# Mutating a nanobody against an endonuclease domain

The starting design is a 121-residue nanobody set against an endonuclease domain-containing protein.

Target sequence: MASNEFGAATARESTHNRARRLRRGMTHPERLLWSVLRNRGLGGLKFRRQCPIGSYVVDFYCHERRLVVEVDGESHEGQEKKDARRQEFLQEFGYQVFRVTNDEVLSNLEGVALGIAKAAGVMV

Starting nanobody: QVQLVESGGGLVQAGGSLRLSCAASGFTFSSNPMHWYRQAPGKEREWVAAINPSGSRTHYADSVKGRFTISRDNAKNTVYLQMNSLKPEDTAVYYCNVSIYIGGYYSDSYWGQGTQVTVSS

Predicted complex (target, then binder):
């Protein structure tokens, strides 16, 4: 991803920011979904992974449709407030958010891909 | 009929400044966030900046943060991009953009014709 390739420009990143970035590396479900999205694999659309939008890093983003795709992991106590602020920010600037769970990706990747295509308004 | 018309592009030397304008019509401008994108020859269209409906909040691509400022005048249905400290890498056609929510996950996306910015070294 272009923003991650700018990692050299962030080589002096604080230990906190580096640790957060490492913890935000793709999980297995995210890698599986990326295998479908990469290289214009879904409807010819360009998706980017780990894309910075404002102060947030979203899992996948298609600028052509202003569509964010998030693979939700397990929630921790107190995460609801941060999730609400993230959602409010994305909606306020006109970003569409399509959410799937880890389990949906692992058990029904084809269905997830179809759902994303429908959300993006493309034929598959 | 949604219409977006960009203006203010031109040729400028590195280190210079330009101010782009986008006149909007055919939708409720004050209710919609506005975005700027750019596209250099042979490259993908790249997001540059966004502003919320009231104009109170903005965000920028890392490559332009600190140099570009997006603003809007809701009385004039116009969004602006003030570009300072211009670099040759900023050379592109600049587009303003609105996505208008139409239901579910769907929005209709509208683009202007663009305005050329050329930054000479």
């Amino acid at each position: 991803m272009a923003s991650n390739e700018f990692g050299a420009a962030t080589a002096r990143e604080s230990t906190h920011n580096r640790a957060r970035r490492l913890r935000r590396g793709m999980t297995h479900p995210e890698r599986l979904l990326w295998s479908v999205l990469r290289n214009r694999g879904l409807g010819g659309l360009k998706f980017r992974r780990q894309c910075p939008i404002g102060s947030y890093v979203v899992d996948f983003y298609c600028h052509e449709r202003r569509l964010v795709v998030e693979v939700d992991g397990e929630s921790h106590e107190g995460q609801e407030k941060k999730d609400a602020r993230r959602q409010e920010f994305l909606q306020e600037f006109g970003y569409q958010v399509f959410r799937v769970t880890n389990d949906e990706v692992l058990s029904n990747l084809e269905g997830v891909a179809l759902g994303i295509a429908k959300a993006a308004g493309v034929m598959v | 009929q949604v219409q977006l018309v960009e203006s203010g592009g031109g040729l400028v030397q590195a280190g210079g400044s330009l101010r782009l304008s986008c006149a909007a019509s055919g939708f409720t401008f004050s209710s919609n966030p506005m975005h700027w994108y750019r596209q250099a020859p042979g490259k993908e269209r790249e997001w540059v900046a966004a502003i919320n409906p009231s104009g109170s909040r903005t965000h920028y691509a890392d490559s332009v943060k600190g140099r570009f400022t997006i603003s809007r005048d809701n009385a004039k249905n116009t969004v602006y991009l003030q570009m300072n400290s211009l670099k040759p890498e900023d050379t592109a056609v600049y587009y303003c953009n609105v996505s208008i929510y139409i239901g579910g996950y769907y929005s209709d996306s509208y683009w202007g014709q663009g305005t050329q910015v050329t930054v000479s070294s």

Numbering is sequential along each chain, with no antibody scheme. All structures and binding outcomes here are computed, and none has been measured.

The nanobody's P33, A50 and H59 gather around target F93, on a helix, while its N52 and R57 hold neighboring target E92. Its Y37, N97 and S99 hydrogen-bond to target R66, on a strand, and its CDR3 tyrosines Y105 and Y106 reach toward the target's C-terminal end.

Every mutation is on the nanobody. Each mutant is built on and compared with the reference, the best design so far.

## 1. N52M, R57G, N97F

N52 hydrogen-bonds to target E92, R57 forms a salt bridge with it, and N97 hydrogen-bonds to target R66. Is there any binding benefit from N52M, R57G and N97F?

None: the prediction is a major liability, with no reliable placement on the target. Stripping polar partners from two charged residues is a plausible cause.

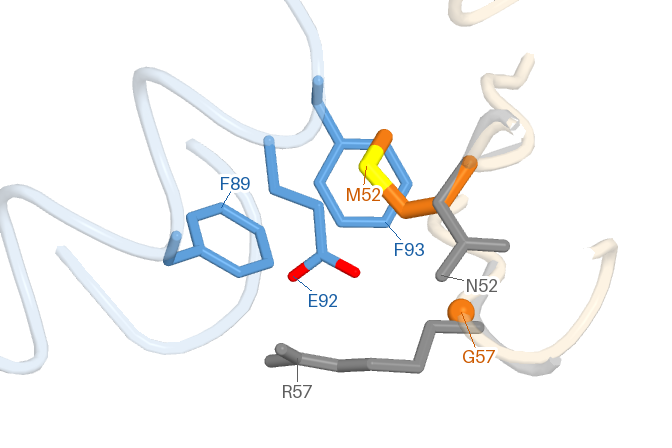
N52M and R57G overlaid on the reference pose near target F89, E92 and F93, with old side chains gray, new ones orange and target residues blue. The close-ups each come from a single predicted structure, whose polar contacts are dashed; the text follows the consensus of the predictions, so the two can differ.

## 2. H59F, Y101N, Y105N

H59 rests against target G54, F89 and F93. In CDR3, Y101 grazes target Q96, and Y105 lies against target V97, F98 and A119. Do H59F, Y101N and Y105N reduce binding?

No, predicted binding holds. F59 keeps the histidine's contacts, N101 has no lasting partner, and N105 just brushes target Q96. Neither tyrosine seems essential here.

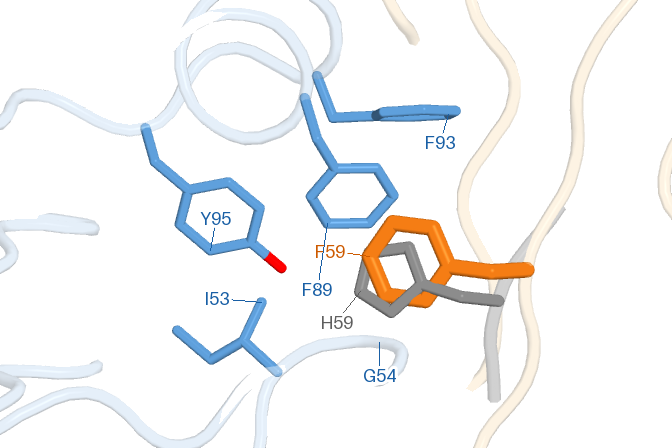
H59F beside target G54, F89 and F93.

## 3. N52I, N97D, Y106E

N52 and N97 bond to target E92 and R66, while Y106 covers target K118, A119 and G121. Can you tell whether N52I, N97D and Y106E improve affinity?

No, predicted affinity drops sharply, and no convincing complex forms. Acids might seem to suit the target's arginine and lysine, but they do not rescue this combination.

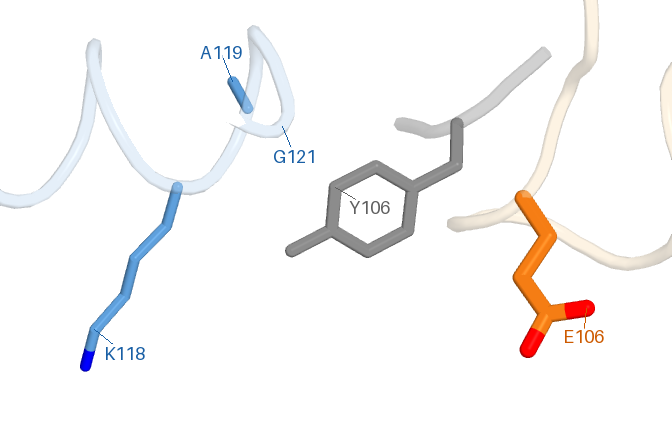
Y106E overlaid on the reference pose near target K118, A119 and G121.

## 4. T58K, N97R, Y106T

T58, in CDR2, skims target F93. N97 bonds to target R66, and Y106 to the backbone of target K118. Which way do T58K, N97R and Y106T shift affinity?

Steeply downward in the model, which finds no dependable pose. An arginine facing target R66 could repel it, though the other mutations may contribute.

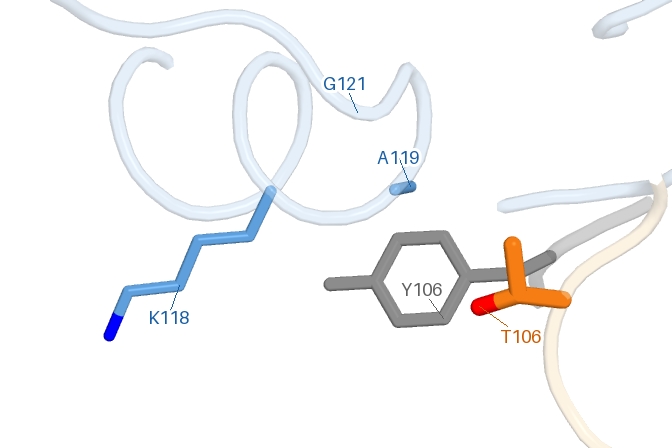
Y106T overlaid on the reference pose near target K118, A119 and G121.

## 5. H59M

H59 sits against target G54 and the rings of target F89 and F93. Does H59M bring any binding benefit?

No benefit and no harm are predicted. M59 keeps both phenylalanines but leaves target G54, and Y105 slips off target A119. A flexible hydrophobic chain apparently serves as well as a ring.

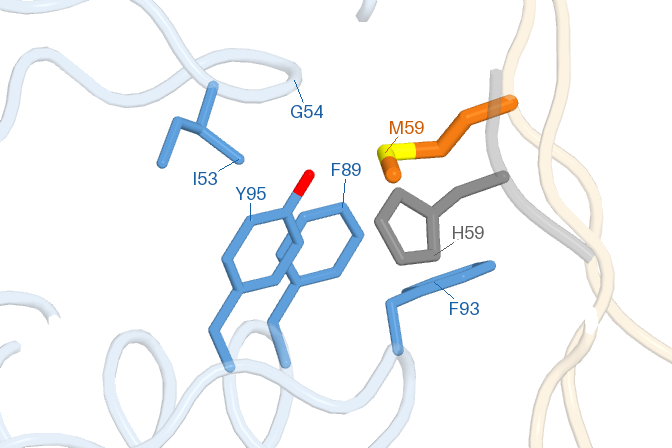
H59M beside target G54, F89 and F93.

## 6. Y106R

Y106 bonds to the backbone of target K118 and leans on target A119 and G121. Does Y106R weaken binding?

No, binding is expected to hold. R106 retains only target A119, and H59 loses touch with target G54. The tyrosine's hydrogen bond looks dispensable.

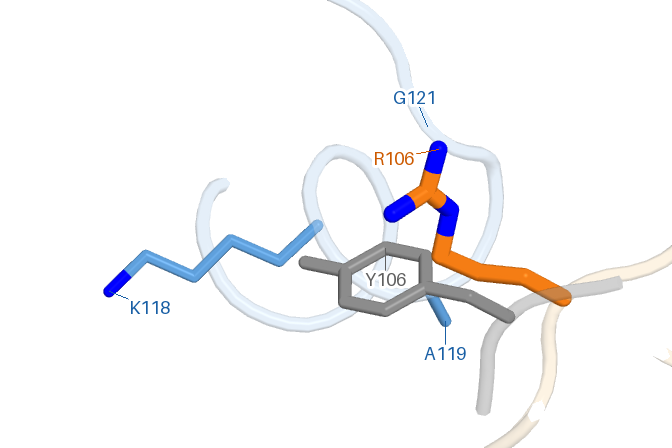
Y106R near target K118, A119 and G121.

## 7. P53S, S99A, Y101F

P53, in CDR2, brushes target E92, S99 hydrogen-bonds to target R66, and Y101 grazes target Q96. Would P53S, S99A and Y101F improve affinity?

No, computed affinity drops. The pose shifts, S53 and F101 have no stable contacts, and A99 touches target R66 without bonding to it. That missing bond is a reasonable suspect, though it is not isolated.

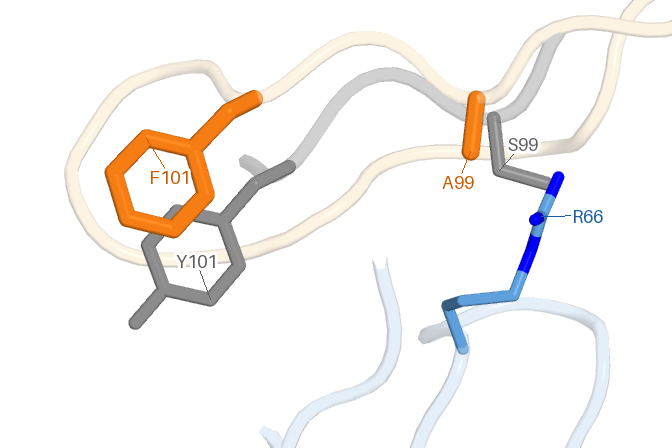
S99A and Y101F near target R66, with the old binder overlaid on the new pose.

## 8. H59M, Y106R, S109H

H59 meets target G54, F89 and F93, Y106 meets target K118, A119 and G121, and S109 in CDR3 has no regular partner. In which direction do H59M, Y106R and S109H move affinity?

Upward, by prediction, and this mutant becomes the reference. The pose shifts: H109 bonds to the backbone of target H63 and nestles against target H63 and E64. M59 and framework W47 reach target A8, while R106 only skims the surface.

The longer side chain at 109 plausibly adds an anchor. The other two mutations were each neutral alone, but the gain could need the combination.

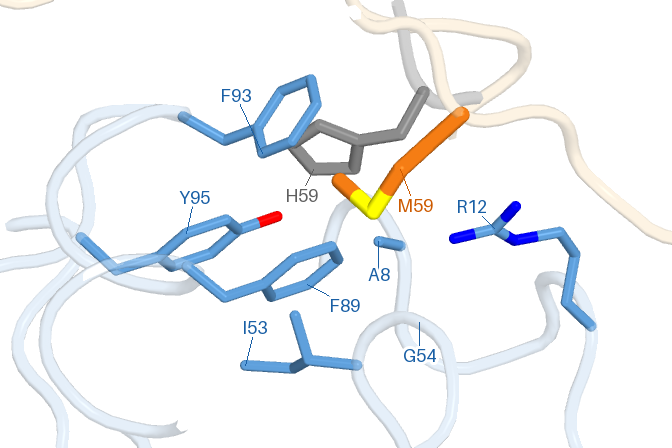
H59M among target A8, G54, F89 and F93.

## 9. P53S

P53 makes only glancing contact with target E92. Is there any binding benefit from P53S alone?

Yes, a predicted benefit, so it is carried into the reference. S53 has no steady partner, but M59 gains contact with target G54. Removing the proline may let CDR2 settle, though the contacts say little. This mutation was also in the weaker mutant 7, with different companions and background.

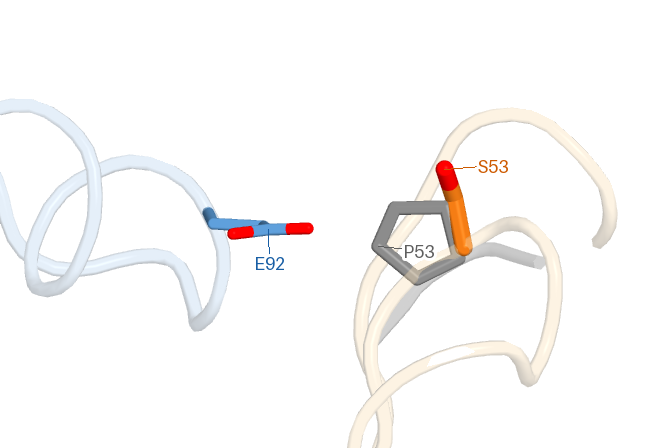
P53S near target E92.

## 10. S99L, G103S, S107P

In CDR3, S99 bonds to target R66, G103 has no settled contact, and S107 brushes target E64 and R65. Do S99L, G103S and S107P reduce binding?

No, modelled binding holds, and the reference stays. L99 lies against target R66 and P107 against target R65, while S103 stays free. The proline's contact may offset the lost hydrogen bond.

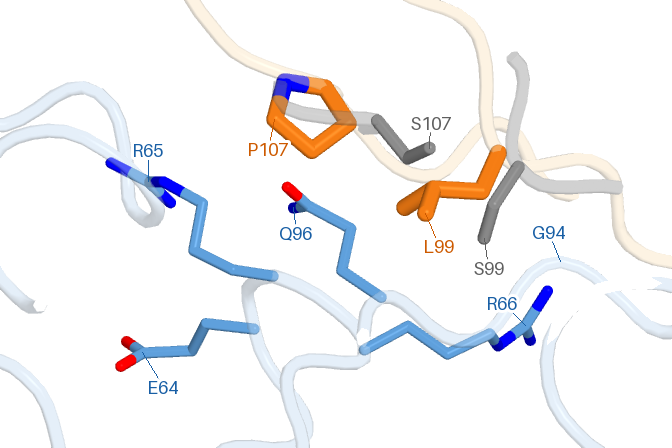
S99L and S107P near target E64, R65 and R66.

## 11. G103S, Y105G, S107P

G103 and Y105 have no lasting contacts in this reference, and S107 skims target E64 and R65. Do G103S, Y105G and S107P raise affinity?

No, predicted affinity falls. P107 again meets target R65, but the pose shifts and R106 sits near that same positive charge. Mutant 10 tolerated that pairing, so glycine loosening the loop may matter more.

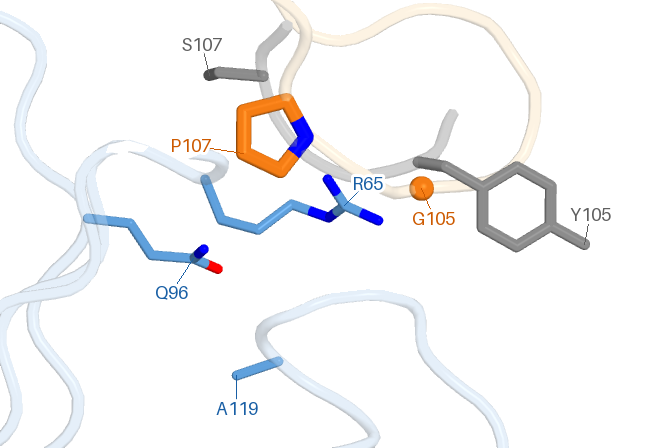
S107P and Y105G near target R65, Q96 and A119.

## 12. S99L

S99 offers its hydroxyl to target R66. Which way does S99L alone shift affinity?

Downward, with a large predicted loss. L99 touches the arginine but cannot hydrogen-bond to it, and R106 approaches the like charge of target R65. Both also happen in mutant 10, so G103S, S107P or the pair apparently compensated there.

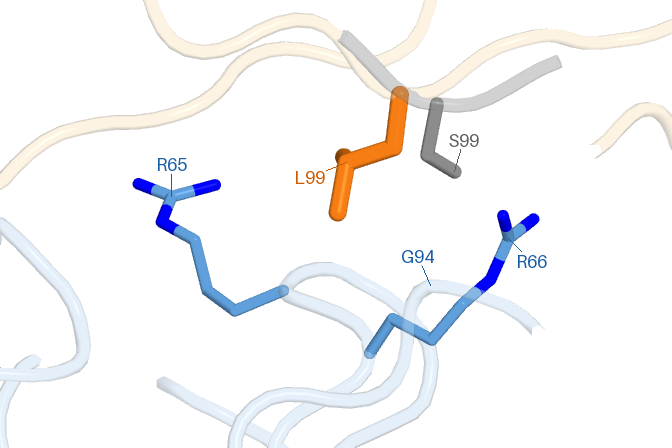
S99L beside target R65, R66 and G94.

## 13. P33Y, N52K, M59I

P33, in CDR1, rests on target F93, N52 bonds to target E92, and M59 spans target G54, F89 and F93. Is anything gained from P33Y, N52K and M59I?

Nothing: they are a severe predicted liability, leaving no trustworthy pose. Lysine could in principle pair with the glutamate, but added bulk and branching may crowd this helix.

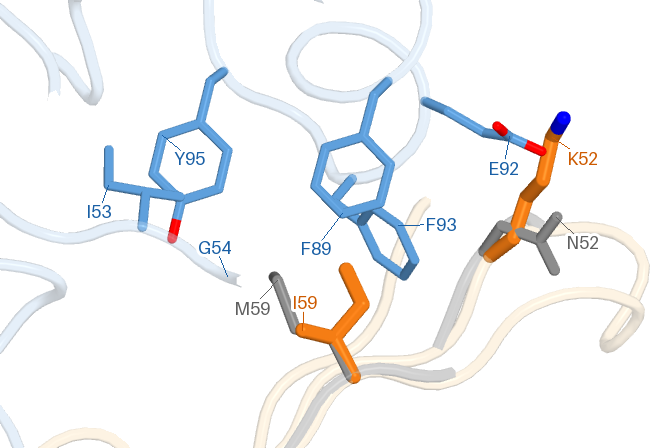
M59I and N52K overlaid on the reference pose near target F89, E92 and F93.

## 14. R57H, T58I, R106K

R57 forms a salt bridge with target E92, T58 grazes target F93, and R106 now lies against target Q96. Do R57H, T58I and R106K reduce binding?

Yes, predicted binding falls greatly. H57 meets target F93 instead, I58 and K106 make only faint contacts, and the shifted pose moves H109 from target H63 to R65. Losing the salt bridge may unseat the interface.

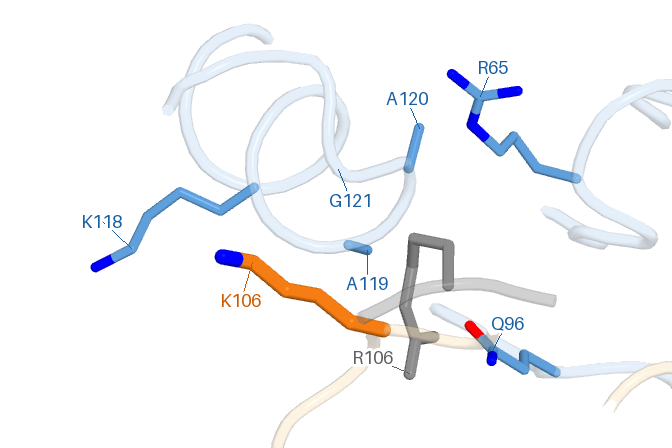
R106K near target Q96, K118 and A119.

## 15. N52S, M59V, S99D

N52 and S99 bond to target E92 and R66, and M59 covers target F89 and F93. Might N52S, M59V and S99D improve affinity?

No, computed affinity plunges, and the docking is uncertain. The shorter serine and valine may fall short of their partners, and an acid beside target R66 does not save the mutant.

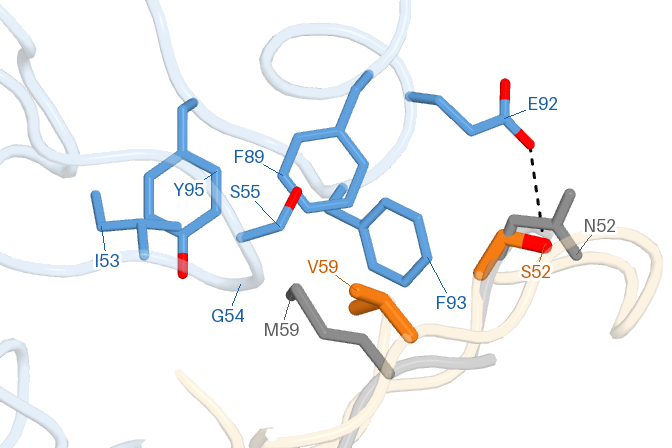
M59V and N52S near target F89, E92 and F93.

## 16. I51M, N52M, S107N

I51, in CDR2, brushes target F93, N52 bonds to target E92, and S107 skims target E64 and R65. Where do I51M, N52M and S107N send affinity?

Far downward in the prediction, with no credible pose. Methionine cannot reproduce the asparagine's hydrogen bond, a likely contributor.

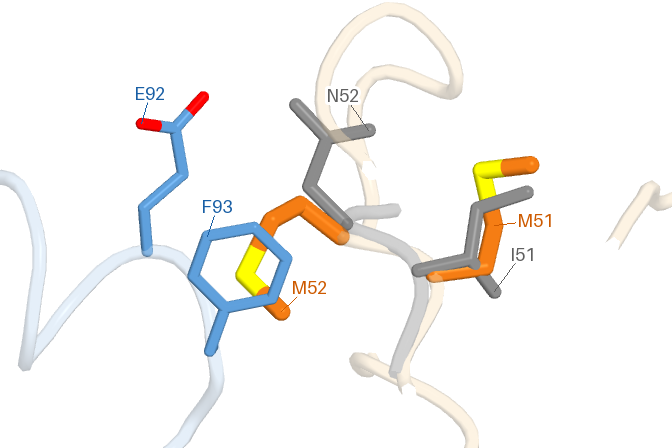
N52M and I51M overlaid on the reference pose near target E92 and F93.

## What this target wants

The best design is mutant 9, carrying P53S, H59M, Y106R and S109H. It is predicted to bind better than the start, with moderate confidence in its interface.

Final nanobody: QVQLVESGGGLVQAGGSLRLSCAASGFTFSSNPMHWYRQAPGKEREWVAAINSSGSRTMYADSVKGRFTISRDNAKNTVYLQMNSLKPEDTAVYYCNVSIYIGGYRSDHYWGQGTQVTVSS

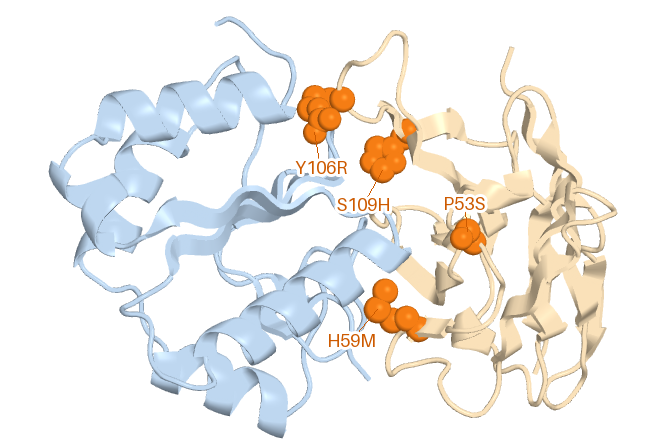
The final complex, with the target pale blue, the nanobody pale orange and side chains that differ from the start as orange spheres.

At the target's helix, the predictions favor hydrophobic cover for F89 and F93, supplied by the nanobody's P33, A50 and M59. Histidine and phenylalanine also serve at 59, whereas isoleucine and valine appear only in much weaker mutants. Target E92 appears to want the amide of N52 and the charge of R57, with serine preferred to proline at 53 in the final background.

Around target R66, the predictions favor hydrogen-bonding side chains: the nanobody's H35, Y37, N97 and S99. Its H109 seems to suit the target's H63–E64 loop, while positions 101, 105 and 106 tolerate some change.

The predictions argue against leucine at 99 on its own, and against replacing N52, R57 or N97. Every mutant that altered one of those three fared far worse, although each carried other mutations too.